# Recognition of KhpA by a helical minibinder

An alanine near the end of a helix marked the site on the bacterial RNA-binding protein KhpA: small as it was, three side chains of the starting 94-residue minibinder gathered around it.

Target sequence: MASSTSPLVDLVALVARALVDQPDRVVVREVAGDRFPRIELTVAREDIGKVIGKDGRTAQSIRTLLSAAASKSGRRAHLDILD

Starting binder sequence: SKVELALQAFKLLIKLFGPSLEMLWAYALLISLTVMVAKREAAKRGEKSGVLTFTFDDGTTVVQSFRKPDTEKETSDRTLAKVKAVAEEAEANQ

Co-folded model of the target and the binder:
């Protein structure tokens, strides 16, 4: 897979593919948000629990990682994990 | 493999941002996620332990071992200490 749009998209995609059992079903998109960009992550339905994690801890780790990476350029990005 | 994908994410983060104290949390979180992936894969094979090696651009490595389920906090705390040491060494060599 090649992405020329955003390193944040590449980062989220690599992490998500590592977490799931169907990495070929992982789709990551950057879309415009109200105040800052939104990164939309879609995975196979069977894999949603692997991305969310127990008590949402895995999803929170991904969000924190994305925020740290975005902050290097003085930006914020919101992660949406879609069904 | 899934561990290889997580290691590629780690290399991408290093390539874009380098080892630094301001990225400490990002590195520690990604290493912790990689260990979690490795634990899941080891469990599928019936294995109780493993070793992962994370290499920064200057050749410095962090070796993280795991046995049966450590808590995510224990793994993260150990990882944070190791990554901090690498970042401090990199800054001292400037």
């Amino acid at each position: 897979m090649a992405s020329s749009t955003s390193p944040l998209v590449d980062l989220v995609a690599l992490v998500a593919r590592a977490l799931v059992d169907q990495p070929d079903r992982v789709v990551v998109r950057e879309v415009a948000g109200d105040r800052f960009p939104r990164i939309e992550l879609t995975v196979a339905r069977e894999d949603i629990g692997k991305v969310i994690g127990k008590d949402g801890r895995t999803a929170q780790s991904i969000r924190t990682l994305l925020s740290a990476a975005a902050s290097k350029s003085g930006r914020r990005a919101h992660l949406d994990i879609l069904d | 493999s899934k561990v290889e994908l997580a290691l590629q994410a780690f290399k991408l983060l290093i390539k874009l941002f380098g080892p630094s104290l301001e990225m400490l949390w990002a590195y520690a979180l990604l290493i912790s996620l990689t260990v979690m992936v490795a634990k899941r894969e080891a469990a599928k094979r019936g294995e109780k332990s493993g070793v992962l090696t994370f290499t920064f651009d200057d050749g410095t490595t962090v070796v993280q071992s795991f046995r049966k389920p450590d808590t995510e906090k224990e793994t993260s705390d150990r990882t944070l200490a190791k990554v901090k040491a690498v970042a401090e060494e990199a800054e001292a060599n400037q």

That alanine was target A18. The binder's first helix ran alongside it and target L14, while the second crossed target S61 to K72 and reached the loop bearing target D21. All structures and binding changes described here were computed from modelled interfaces, not measured.

## The two contact helices

Round 1 tried Q8K/A26V, which was predicted to weaken binding. Q8 had rested against target L14, and A26 had just reached target L65 and A68. The variant could not be placed reliably, so neither replacement could be singled out.

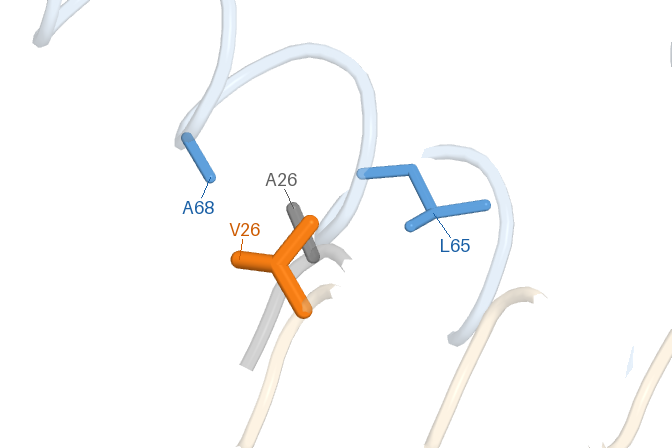
A26V beside target L65 and A68, with the old side chain gray, the new one orange and target residues blue. In every panel, a dashed line is a polar contact in that particular model; the text goes by what most predictions agree on, which may be fewer bonds.

With A6E/F17Y in round 2, predicted binding was essentially unchanged. On the first helix, E6 settled against target A18, and Y17 added a hydrogen bond to the backbone of target A69. K2 lost its salt bridge to target D21, perhaps offsetting those gains. The starting sequence remained the working design.

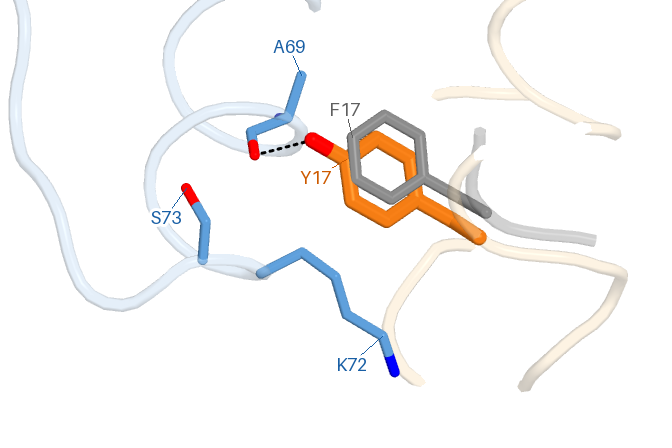
F17Y beside target A69, K72 and S73.

## Around target A18

In round 3, K2P/L5Y was predicted to strengthen binding greatly and became the working design. P2 stayed against target A18 but gave up lysine's bonds to target V20 and D21. Y5 kept leucine's contacts with target R17 and A18 and extended to target P23, suggesting that the broad ring covered more surface.

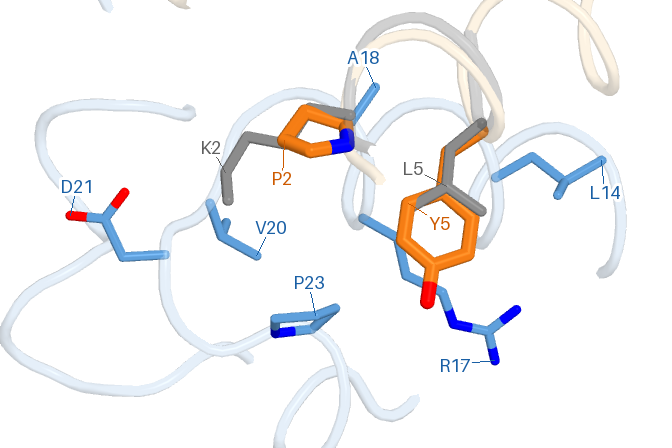
K2P/L5Y with target R17, A18, V20, D21 and P23.

A6I/V37L, in round 4, was predicted to destabilize the complex severely. Both original residues lay by target A18, V37 the more closely. No dependable arrangement emerged, but two larger side chains may have crowded this spot.

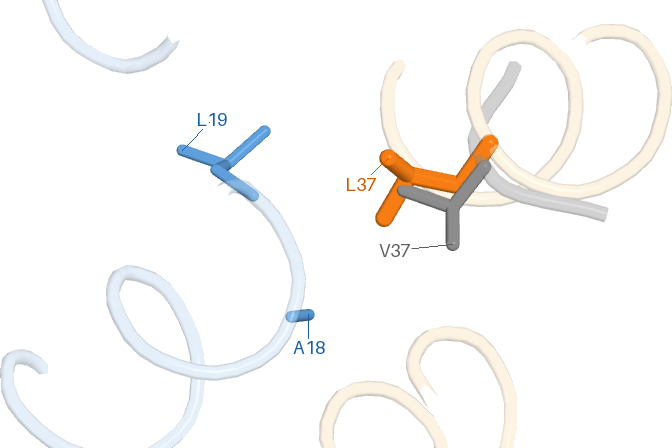
V37L near target A18 and L19.

Round 5 made Y5L alone, and predicted binding was sharply reduced. Leucine still met target R17 and A18 but fell short of target P23. This isolated tyrosine's value in the working design, which kept it.

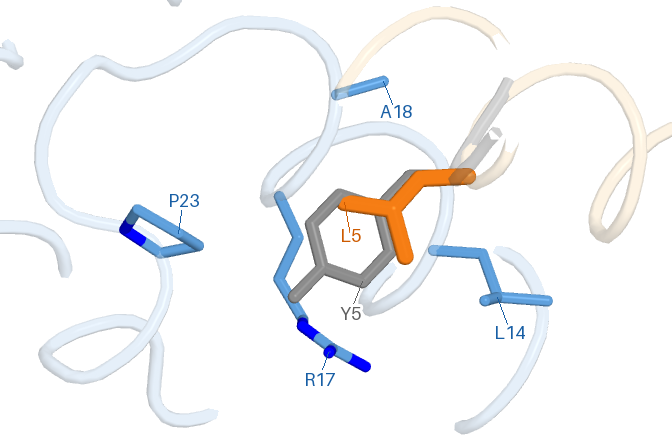
Y5L with target L14, R17, A18 and P23.

## The patch at target A68 and the loop edge

Round 6 combined L13A/F17M/E22A/W25P and left predicted binding about the same. M17 lay against target L65, A68 and A69, while P25 lost tryptophan's contacts with target T64 and A68. L13 and E22 had only grazed KhpA. Gains and losses may have cancelled, and the set was not kept.

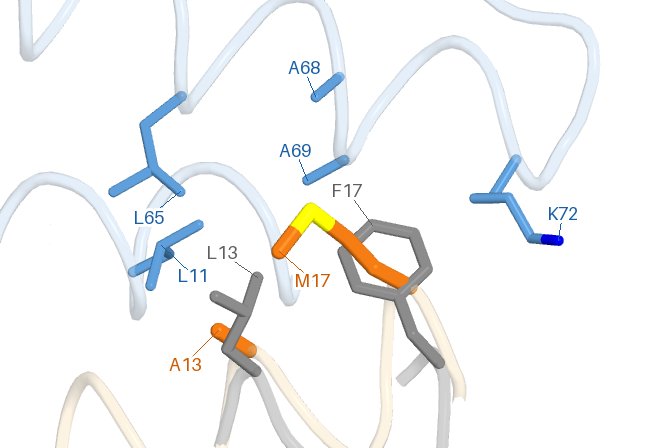
F17M and L13A with target L11, L65, A68, A69 and K72.

The M23Q/R40A pair of round 7 was expected to reduce affinity. On the second helix, polar Q23 loosened methionine's contact with target A68, and A40 could not replace arginine's hydrogen bonds to the backbone of target A18 and L19. Either loss could have been responsible.

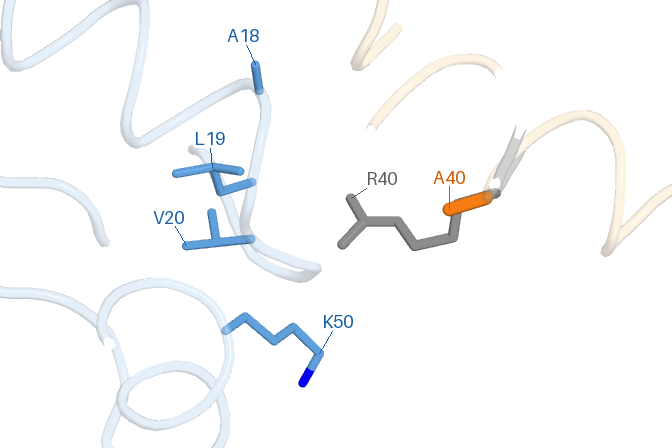
R40A with target A18, L19, V20 and K50.

Round 8 took F17M by itself, which was predicted to boost binding and joined the working design. Methionine preserved the ring's contacts with target A69 and K72 and added target A68, while binder L13 settled against target L11. A flexible nonpolar chain probably followed this alanine surface better than a rigid ring.

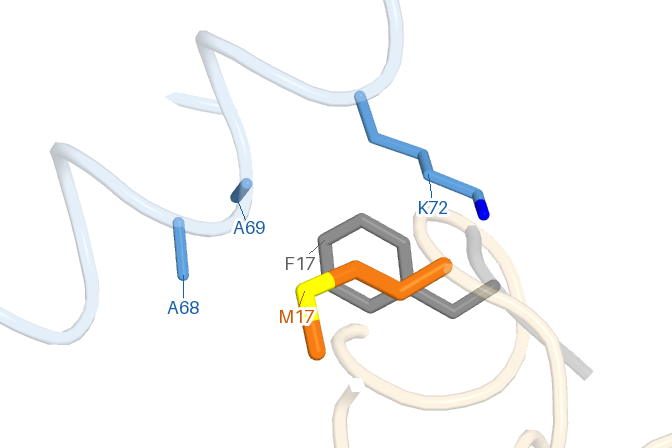
F17M against target A68, A69 and K72.

## The first helix and the loop aspartate

Y5I/L13N/L16W/V37E, in round 9, was predicted to diminish binding greatly. The old residues had met target P23, L11, P7 and, lightly, A18, respectively. Placing an amide and a charge by nonpolar surface may have been costly, but the variant's position was too uncertain to tell.

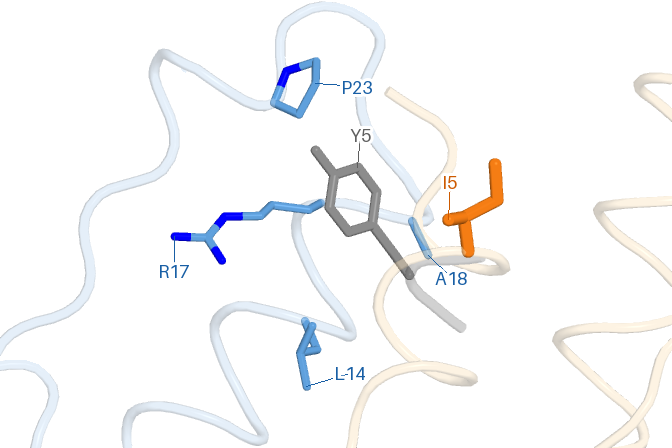
Y5I laid onto the earlier design's pose, with target L14, R17, A18 and P23.

For Y5V/L12N in round 10, predicted binding was much reduced. V5 touched target L14, R17 and A18 but missed target P23. L12 had fitted against target D10 and L11, whereas N12 only brushed target D10 and L14. Both replacements plausibly gave up useful nonpolar cover.

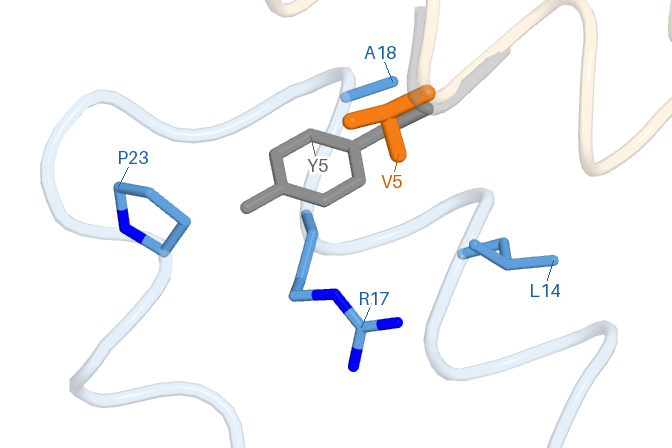
Y5V with target L14, R17, A18 and P23.

Round 11 introduced K44F, which was predicted to weaken binding substantially. K44, on the second helix, had formed a salt bridge with target D21, and phenylalanine found no lasting partner. As the sole replacement, it pointed to that charge pair as an important anchor.

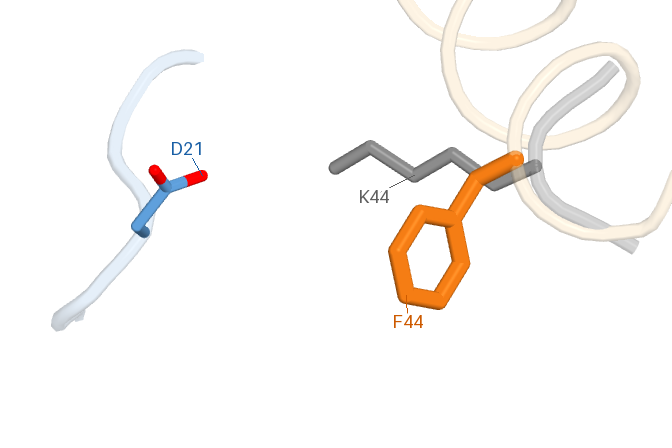
K44F beside target D21.

In round 12, Y5L/L29A was expected to reduce affinity steeply. L5 again lost target P23, and position 29 on the second helix exchanged target T64 and L65 for target S61. Round 5 suggested that losing tyrosine could explain the drop, leaving alanine's share unclear.

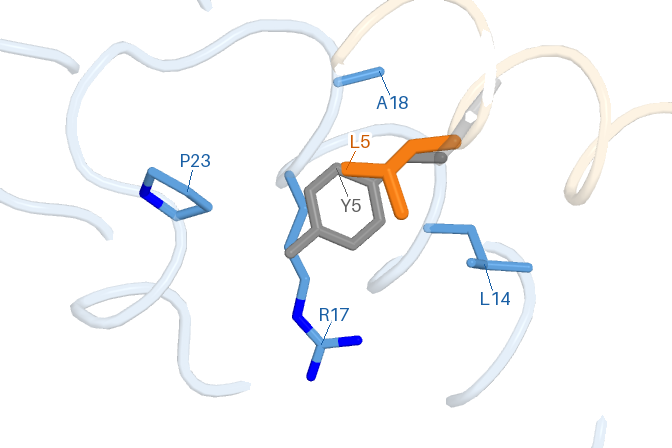
Y5L near target L14, R17, A18 and P23.

P2A/Y5R followed in round 13 and was predicted to destabilize the complex strongly. A2 still met target A18, and R5 reached target R17, A18 and P23, so the contacts did not explain the result. Repulsion from target R17, or loss of proline's rigidity, may have contributed.

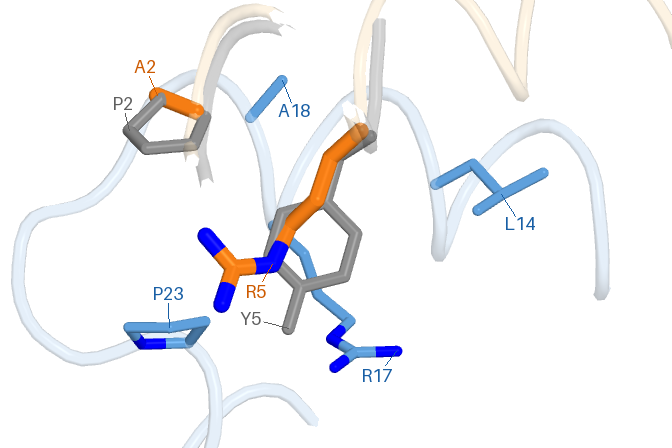
P2A/Y5R with target L14, R17, A18 and P23.

## The surface between target L11 and L65

Round 14 tried A9F/L16M/M17Y/A26D, and predicted binding was greatly reduced. L16 had touched target P7, and M17 the patch at target A68. The two alanines had faced target L14 and L65, where bulk or charge might fit poorly, although no trustworthy structure was available to check this.

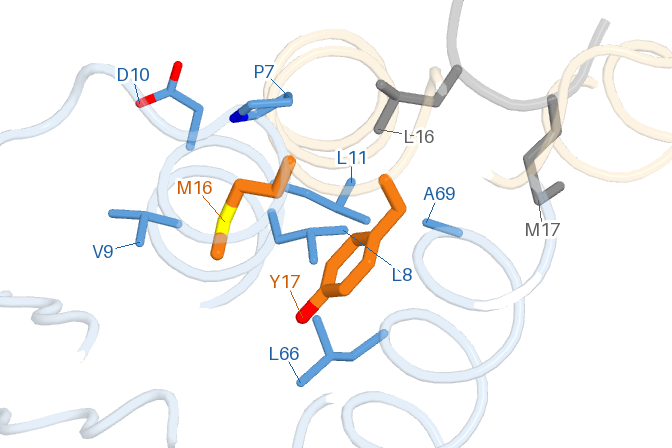
M17Y and L16M laid onto the earlier design's pose, with target P7, L11, L66 and A69.

Round 15 tried Y5L/L13A/W25P/L29A, which was predicted to stabilize the complex and became the working design. L5 lost target P23, and A13 and P25 only skimmed KhpA. However, A29 met target S61 and T64, A26 closed onto target L65, and M23 engaged target A68 and K72.

The variant differed from that of round 12 only by L13A/W25P, so this pair reversed the outcome, although it had been part of a neutral set in round 6. Removing several bulky side chains together may have let the second helix seat more closely.

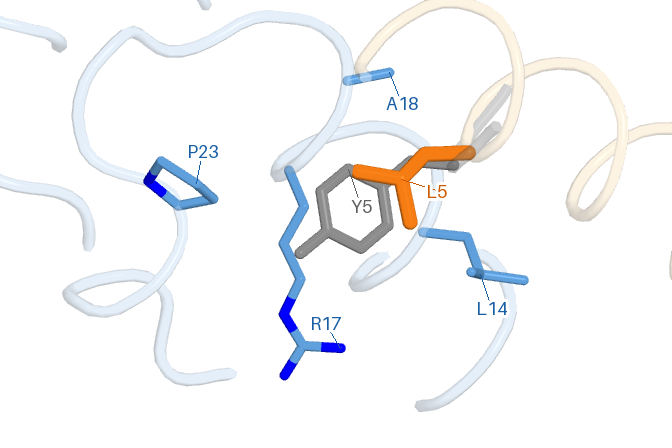
Y5L beside target L14, R17, A18 and P23.

The replacements of round 16, L30V/L33H, were predicted to diminish binding sharply. V30 still touched target L65. H33 left target T58 and S61 for target V15 and L19, hydrogen-bonding to the backbone of the valine. That bond may not have repaid the cost of a polar ring in nonpolar surroundings, or of shortening residue 30.

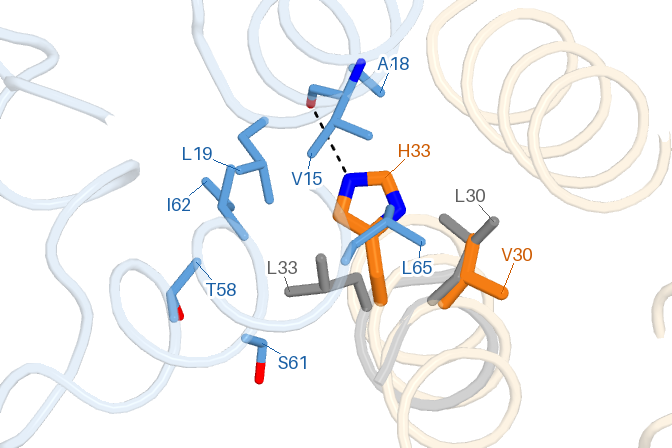
L30V/L33H with target V15, L19, T58, S61 and L65.

In round 17, Q8W/A9F/L12H/L33T was expected to reduce affinity greatly. Q8 and A9 had lain against target L14, L12 against target D10 and L11, and L33 against target T58 and S61. Two new aromatic rings by one leucine might have clashed, but the variant had no reliable placement.

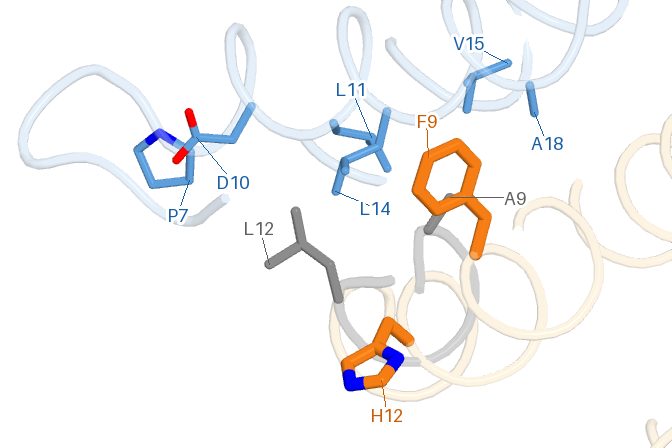
A9F and L12H with target D10, L11, L14 and A18.

L12K/M17V, in round 18, was predicted to weaken binding. Both positions kept their partners, with K12 adding target L14 and V17 adding target K72, so lost contacts were no explanation. Partly burying a charge, or valine's lower preference for helices, may have mattered.

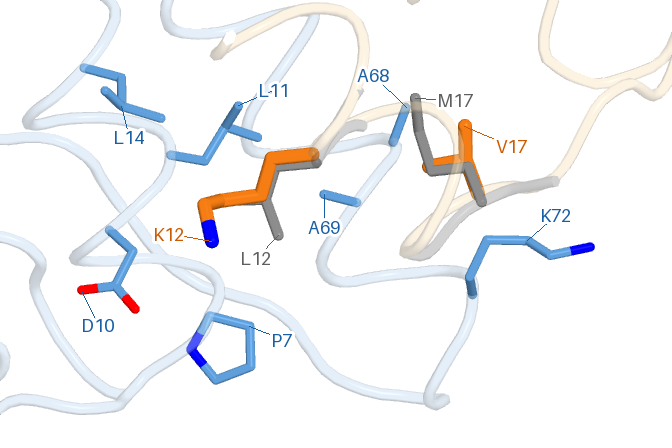
L12K/M17V with target D10, L11, L14, A68, A69 and K72.

## The whole interface

The best design was that of round 15. It differed from the start by K2P/L13A/F17M/W25P/L29A, and its predicted binding was greatly improved.

Final binder sequence: SPVELALQAFKLAIKLMGPSLEMLPAYAALISLTVMVAKREAAKRGEKSGVLTFTFDDGTTVVQSFRKPDTEKETSDRTLAKVKAVAEEAEANQ

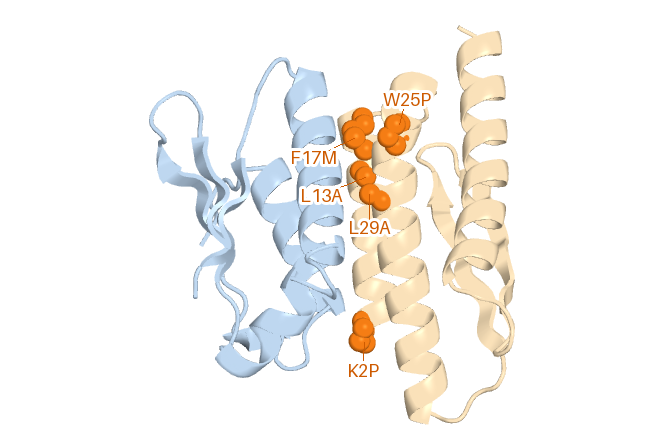
The final complex, with KhpA pale blue, the binder pale orange and side chains that differ from the start as orange spheres.

The predictions favored a close nonpolar fit bordered by basic residues: K44 paired with target D21, and R40 bonded to the backbone of target A18 and L19. Methionine suited binder position 17, and leucines held positions 12, 30 and 33, although these leucines and R40 were only tested in combinations. Alongside P2, tyrosine was preferred at position 5 while L13 and W25 remained, but leucine served once A13, P25 and A29 came together.

The predictions disfavored removing the charge at binder position 44. With less certainty about individual causes, they also argued against added bulk or charge at 9, 26 and 37, and against polar side chains at 12 and 33.